# Refining an antibody Fv against a Fic-like C-terminal domain

Target sequence: MLSQIDKSLDDISIQVSESDAYISEAIKKLLEVMEYDIPYTSKILMEKLGLKSKEGFRRNYLRPAIDMNLICMTIPDKPNSRNQRYVKV

Starting Fv: VH: EVQLVESGGGLVQPGGSLRLSCAASGFTFRFSIIHWVRQAPGKGLEWVASIRIIRGRTSYADSVKGRFTISADTSKNTAYLQMNSLRAEDTAVYYCARITNPLSRKGGEPDYDDYWGQGTLVTVSS VL: DIQMTQSPSSLSASVGDRVTITCRASQSSSIYYAWYQQKPGKAPKLLIYSTAALESGVPSRFSGSRSGTDFTLTISSLQPEDFATYYCQQLHLPYPVMTFGQGTKVEIK

Modelled complex:
Amino acid sequence: MLSQIDKSLDDISIQVSESDAYISEAIKKLLEVMEYDIPYTSKILMEKLGLKSKEGFRRNYLRPAIDMNLICMTIPDKPNSRNQRYVKV
Amino acid sequence: EVQLVESGGGLVQPGGSLRLSCAASGFTFRFSIIHWVRQAPGKGLEWVASIRIIRGRTSYADSVKGRFTISADTSKNTAYLQMNSLRAEDTAVYYCARITNPLSRKGGEPDYDDYWGQGTLVTVSS
Amino acid sequence: DIQMTQSPSSLSASVGDRVTITCRASQSSSIYYAWYQQKPGKAPKLLIYSTAALESGVPSRFSGSRSGTDFTLTISSLQPEDFATYYCQQLHLPYPVMTFGQGTKVEIK
Repeated sequence: MLSQIDKSLDDISIQVSESDAYISEAIKKLLEVMEYDIPYTSKILMEKLGLKSKEGFRRNYLRPAIDMNLICMTIPDKPNSRNQRYVKV
Repeated sequence: EVQLVESGGGLVQPGGSLRLSCAASGFTFRFSIIHWVRQAPGKGLEWVASIRIIRGRTSYADSVKGRFTISADTSKNTAYLQMNSLRAEDTAVYYCARITNPLSRKGGEPDYDDYWGQGTLVTVSS
Repeated sequence: DIQMTQSPSSLSASVGDRVTITCRASQSSSIYYAWYQQKPGKAPKLLIYSTAALESGVPSRFSGSRSGTDFTLTISSLQPEDFATYYCQQLHLPYPVMTFGQGTKVEIK
């Protein structure tokens, strides 16, 4: 029991020691529903994640993943384009 | 605080090999994209190679494909440029650079800004 | 490779002049455009990113614009410290791939 708990905490500590910015569980879930190099709409990603709030999705999932170079926009010069897609890179 | 330090430049004969290093500190190396850019004496900037560290995805300019290899070692926070089959036209100052996603830019914040090293000179001459 | 064609290769200008430098770039998804200034013996310095956004600390006399595949750097009133070489740059982030223009040397007349 205690050794399994200690191992879990060590795994968390290892994650923390590599970055000033942590990979949240939200970002990990977002990456899990995306295949590399396949473009996705916000709507499709929210459906795959079971999310209702556009604001929450952008703040907690999408924006942090973009900032960490894990996801890119397909139309970066028009961030608010209705044709915008997101790609796992 | 933030540093990119190139090393490994020098004089080498045509057909020879050289490995450049780019030692990084003060930003999150694992989530960075690192670039090598060169400048021949009196000439313009030429992109050479890039690596997206987390995935290890690499890209090369046509002028160096098959001869140069970019790599990274996250345990040492260091990127490398292995240069083989060197030619006189490879003579240049080689810069490494960390370039942030422009949409994420926050000037002055280490993980949200651009940094360039001072460069290391490679001379390919008989 | 993605290509950028920059012009002119050099120009002569006086302090106070309006200076315009142009690049033509290929278009594809996930492309960012920037302008750099470089002085002899120094690494390049970012001036403009995302086509028209000024980097922190860059004077407002510098501006960037786009018309189709043509990108323009303008210096509205040239100052003594602006005599340098300027490069346009594009970055295709997903691979990634980067390309510089050939450079424009701005010299005192």

The target was the filamentation induced by cAMP (Fic)-like C-terminal domain-containing protein from Eubacteriales. VH met a helix carrying target R63, D67 and M68, the adjoining N69 and L70, and a loop bearing Y36 and D37. VL lay along target C72 through D77, and both chains reached target V89.

Residues are numbered sequentially along each chain. All structures and changes in binding came from computation, not measurement.

## Round 1: VH F31Y and S104Y

In CDR-H1, VH F31 rested against target I23 and M68. In CDR-H3, VH S104 hydrogen-bonded to target D67. With both replaced by tyrosine, the Fv was predicted to bind far less readily, and the pair was discarded.

No reliable pose emerged. Burial of a hydroxyl or crowding near target D67 was plausible, but neither replacement was tested alone.

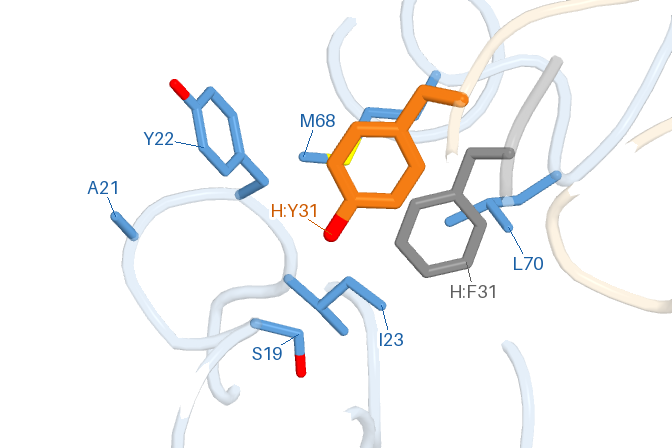
VH F31Y near target Y22, I23 and M68, with the old side chain gray, the new one orange and target residues blue. Only one of the repeated predictions is pictured each time, with dashes for its possible hydrogen bonds; the text goes by what most predictions agree on, which may be fewer bonds.

## Round 2: VL S30N

VL S30, in CDR-L1, hydrogen-bonded to the backbone of target M73 and T74. The predicted effect of asparagine was neutral, so serine stayed.

Asparagine lost the bond to target M73 but leaned against T74 and kept the backbone pairing there, perhaps an even exchange.

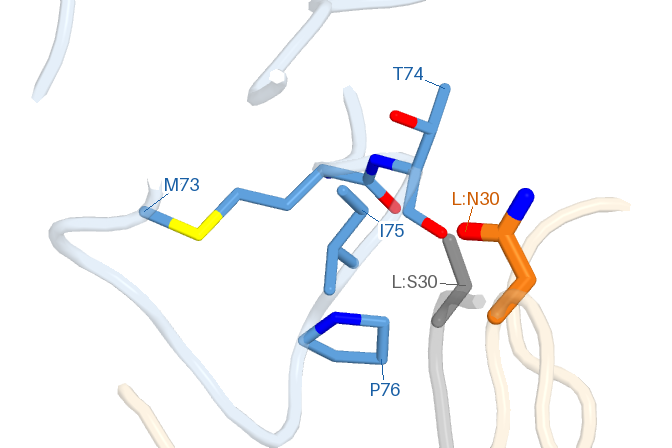
VL S30N beside target M73 through P76.

## Round 3: VL S30F and Y32N

VL S30 held the target backbone, while nearby VL Y32 lay against target P76. The Fv bearing both replacements outperformed the working design in predicted binding and took its place.

The pose shifted. VL F30 kept the backbone pairing with target T74 and covered M73, T74 and V87, a largely nonpolar patch that probably suited its ring. VL N32 only grazed target P76. VL S50 and T51 reached target D77, and CDR-L3 loosened from target C72 while gaining P76. Neither replacement could be credited alone.

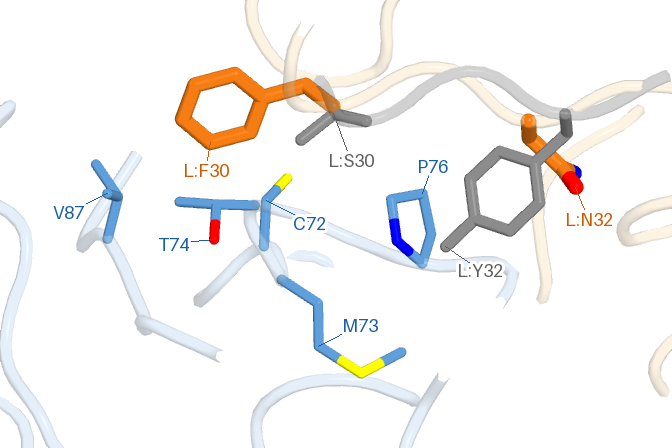
VL S30F and Y32N with target M73, T74, P76 and V87.

## Round 4: VH R57L

VH R57, in CDR-H2, had initially formed a salt bridge with target D37 but now only brushed it. Once leucine was introduced, the predicted interaction weakened sharply, so arginine stayed.

The variant could not be placed with confidence. So slight a contact did not explain the loss, although positive charge near target D37 may have mattered.

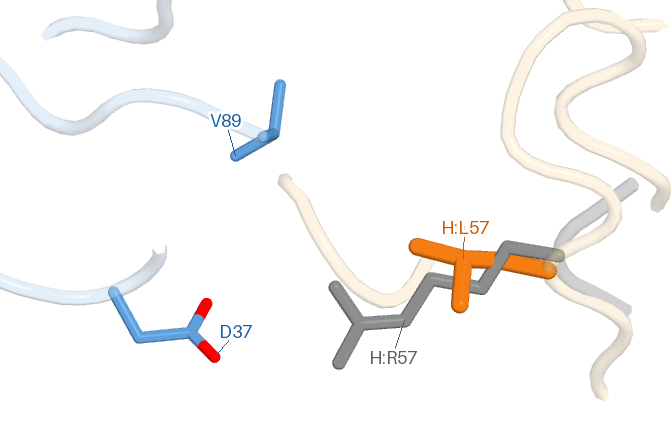
VH R57L, laid onto the earlier pose, near target D37 and V89.

## Round 5: VL N32M

VL N32 sat at the edge of target P76. With methionine there, the Fv was expected to bind about as before, and the replacement was not kept.

Methionine merely skimmed target P76 and D77, and VL S50 lost contact with the latter. A longer nonpolar chain apparently found little to hold.

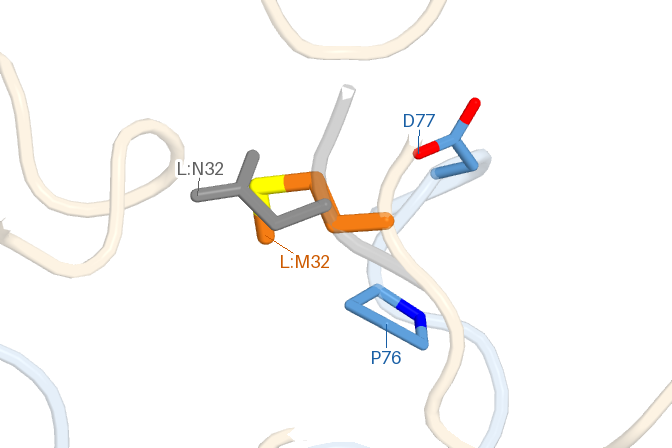
VL N32M beside target P76 and D77.

## Round 6: VH Y112H

VH Y112, in CDR-H3, lay against target D67. The computed outlook for histidine was neutral, and tyrosine remained.

Histidine made no lasting target contact. Elsewhere, VH N101 and R105 gained hydrogen bonds, while VL R66 lost its salt bridge to target D77. The tyrosine contact therefore seemed replaceable.

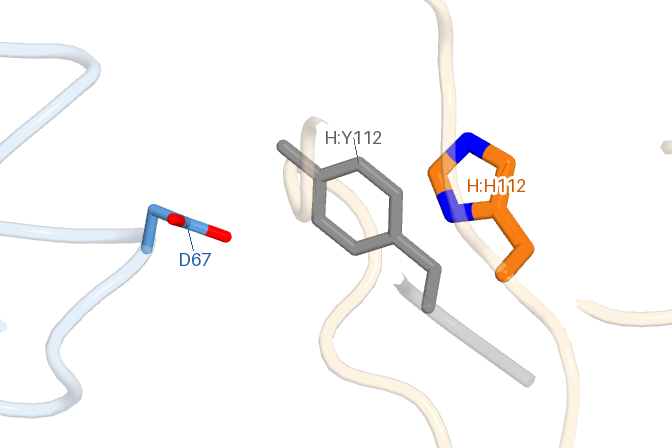
VH Y112H near target D67.

## Round 7: VL Y33R

VL Y33, in CDR-L1, made only glancing contact with target D77. The arginine variant was predicted to fall far short of the working design and was dropped.

No dependable pose was found, leaving the loss unexplained by contacts. Arginine can pair with aspartate, but the tyrosine ring may have been needed to support the Fv's own loops.

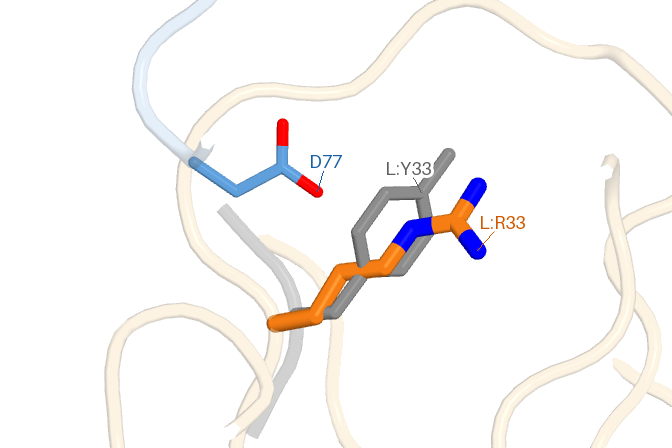
VL Y33R, laid onto the earlier pose, near target D77.

## Round 8: VH F31P and S32G

VH F31 nestled against target A21, I23 and M68, with a backbone hydrogen bond to target N69, which VH S32 scarcely reached. With both replacements introduced, the modelled interaction weakened greatly, and neither was kept.

In a shifted pose, proline retained only target M68, while glycine grazed M68 and N69. Proline lacks both an aromatic ring and a backbone NH, and glycine adds flexibility, so either could have unsettled CDR-H1.

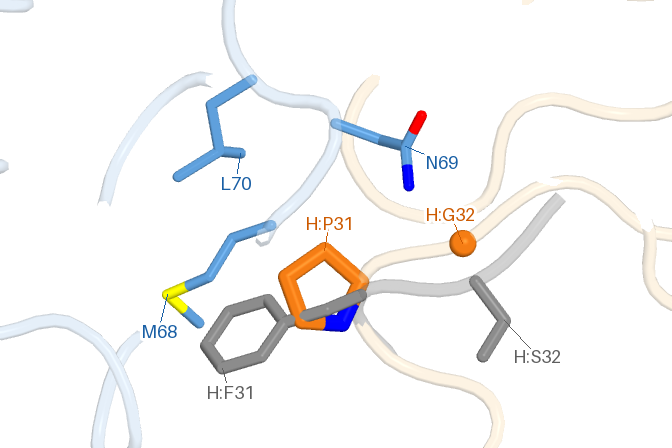
VH F31P and S32G near target M68, N69 and L70, with the old binder laid onto the new pose.

## Round 9: VH I54T

VH I54, in CDR-H2, touched target Q15 and L70. Carrying threonine, the Fv was predicted to bind about as readily, so isoleucine stayed.

Threonine kept target L70 but lost Q15, suggesting that a smaller branched side chain sufficed.

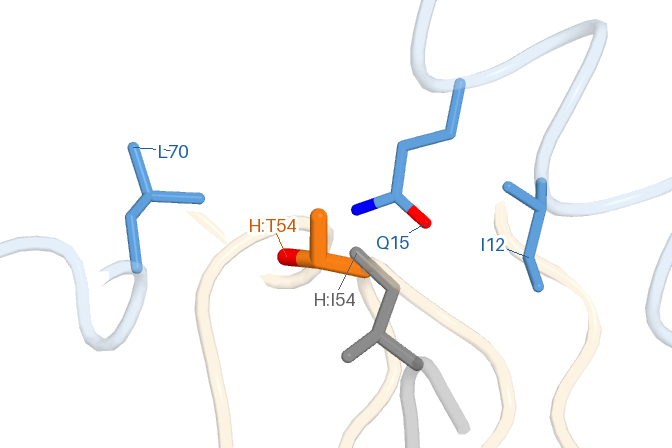
VH I54T with target I12, Q15 and L70.

## Round 10: VH I33M

VH I33, in CDR-H1, rested on target N69. The prediction for methionine was essentially neutral, and the working design stood.

Methionine made lighter contact with target N69, while VH R52 gained a hydrogen bond to that residue, possibly compensating.

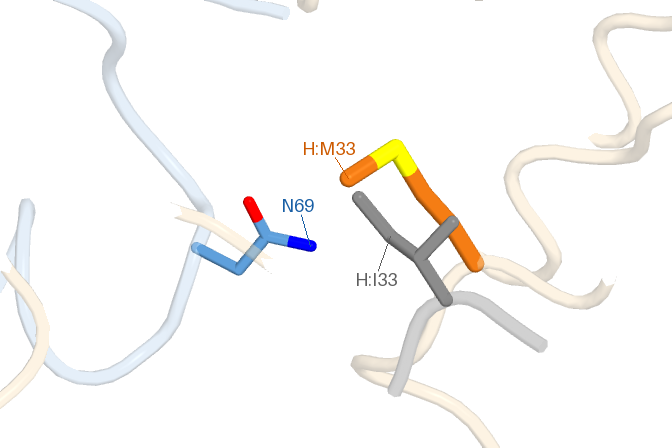
VH I33M beside target N69.

## Round 11: VL P94R

VL P94, in CDR-L3, lay just within reach of target C72 and V89. The Fv bearing arginine surpassed the working design in predicted binding and was carried forward.

Arginine formed a salt bridge with target D37 and lay against C72, so both its charge and its length probably helped. VH R55, VH N101 and VL Y33 gained contacts with target V89, I66 and D77, respectively, although VL R66 lost its salt bridge.

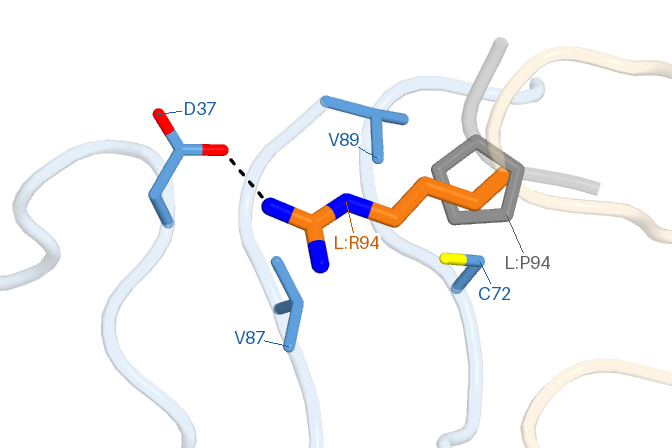
VL P94R with target D37, C72, V87 and V89.

## Round 12: VL N32T

VL N32 now lightly touched target P76 and D77. Once threonine was introduced, the predicted interaction strengthened, and the variant became the working design.

Threonine fitted against target P76 and hydrogen-bonded to D77, which also gained a bond from the VL T51 backbone. Its compact pairing of methyl and hydroxyl groups likely suited this spot better than asparagine or methionine had.

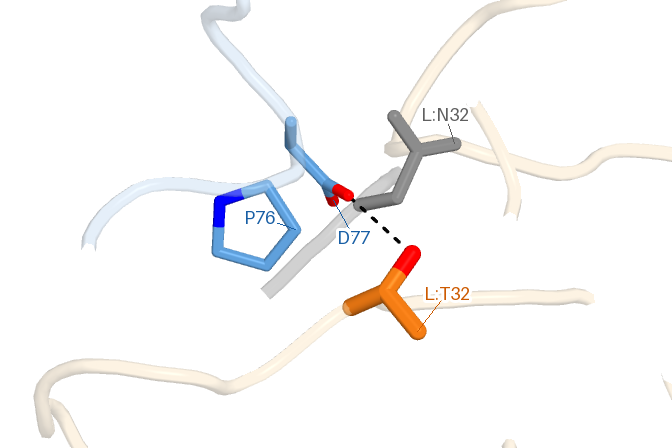
VL N32T beside target P76 and D77.

## Round 13: VL Y33L and L93P

The VL Y33 backbone hydrogen-bonded to target D77, and VL L93, in CDR-L3, leaned on target P76. The computed binding outlook for the pair was negative, and it was set aside.

The pose moved. Proline still met target P76, but VL L33 had no stable contact, and salt bridges from VH R55 and R57 to target D37 evidently did not compensate. Losing the aromatic ring or constraining CDR-L3 could have been responsible.

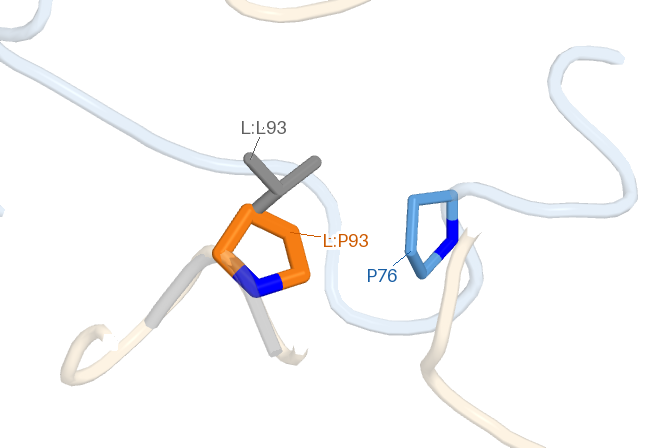
VL L93P near target P76, with the old binder laid onto the new pose.

## Round 14: VH L103M and VL L93P

VH L103, in CDR-H3, sat among target R63, I66, M73 and P79, while VL L93 touched target P76. The doubly replaced Fv was predicted to perform far below the working design and was rejected.

Methionine kept a backbone hydrogen bond to target R63 and most of leucine's neighbours, but lost target P79. Proline left target P76 and only brushed C72. Poorer nonpolar fit was a likely cause, though the effects could not be separated.

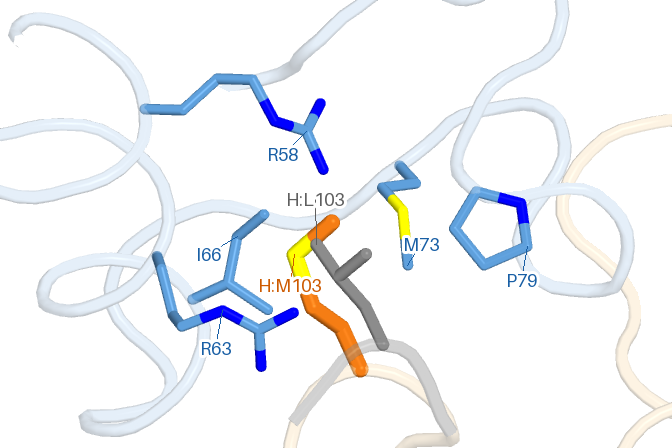
VH L103M among target R63, I66, M73 and P79.

## Round 15: VH F31I and VL T51H

VH F31 contacted target Y22, I23 and M68. VL T51, in CDR-L2, bonded to target D77 through both backbone and side chain. With both replacements in place, the predicted interaction weakened, and they were not retained.

The pose shifted. Isoleucine kept target M68 and the backbone bond to N69 but lost Y22 and I23. Histidine bonded to target D77 through its side chain alone. Either loss might have accounted for the decline.

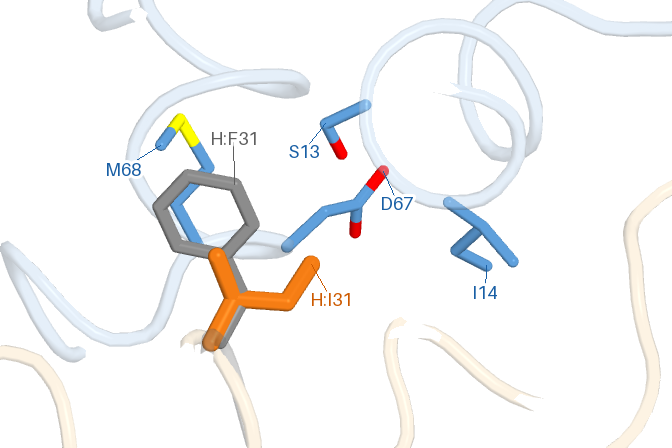
VH F31I near target D67 and M68, with the old binder laid onto the new pose.

## The resulting design

The best design arose in round 12. It carried VL S30F, Y32T (by way of asparagine) and P94R, with VH unchanged. It was predicted to bind far better than the starting Fv, with a confidently modelled interface.

Final Fv: VH: EVQLVESGGGLVQPGGSLRLSCAASGFTFRFSIIHWVRQAPGKGLEWVASIRIIRGRTSYADSVKGRFTISADTSKNTAYLQMNSLRAEDTAVYYCARITNPLSRKGGEPDYDDYWGQGTLVTVSS VL: DIQMTQSPSSLSASVGDRVTITCRASQSSFITYAWYQQKPGKAPKLLIYSTAALESGVPSRFSGSRSGTDFTLTISSLQPEDFATYYCQQLHLRYPVMTFGQGTKVEIK

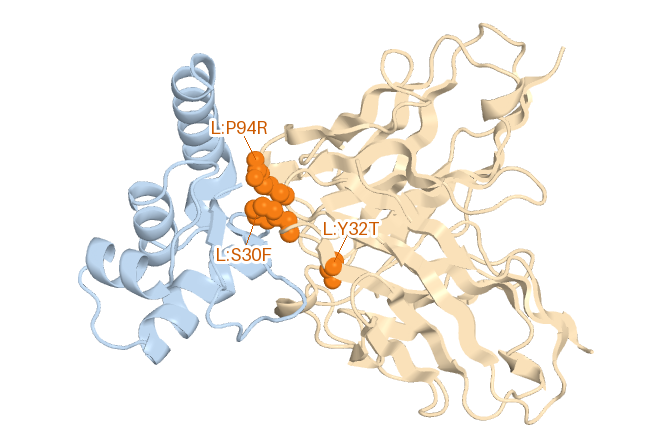
The final complex, with the target pale blue, the binder pale orange and side chains differing from the start as orange spheres.

## What the target wants from a binder

In VL, the predictions favored a long cationic side chain at position 94 to reach target D37, and a compact hydroxyl-bearing one at 32 beside target P76 and D77. They also favored a design with phenylalanine at VL 30 over target M73 and V87, although that replacement was never isolated. VL T51 and the VL Y33 backbone added hydrogen bonds to target D77.

In VH, the favored designs kept aromatic F31 against target Y22, I23 and M68, nonpolar L103 among target I66, M73 and P79, and small, polar S104 at target D67. The evidence for these, and for VL L93, came from paired replacements. VH I33, I54 and Y112 each tolerated the replacement tried.

The predictions argued against VH R57L, VL Y33R and the combinations that put proline into a contact loop. The first two showed that a residue with little direct target contact was not necessarily safe to replace.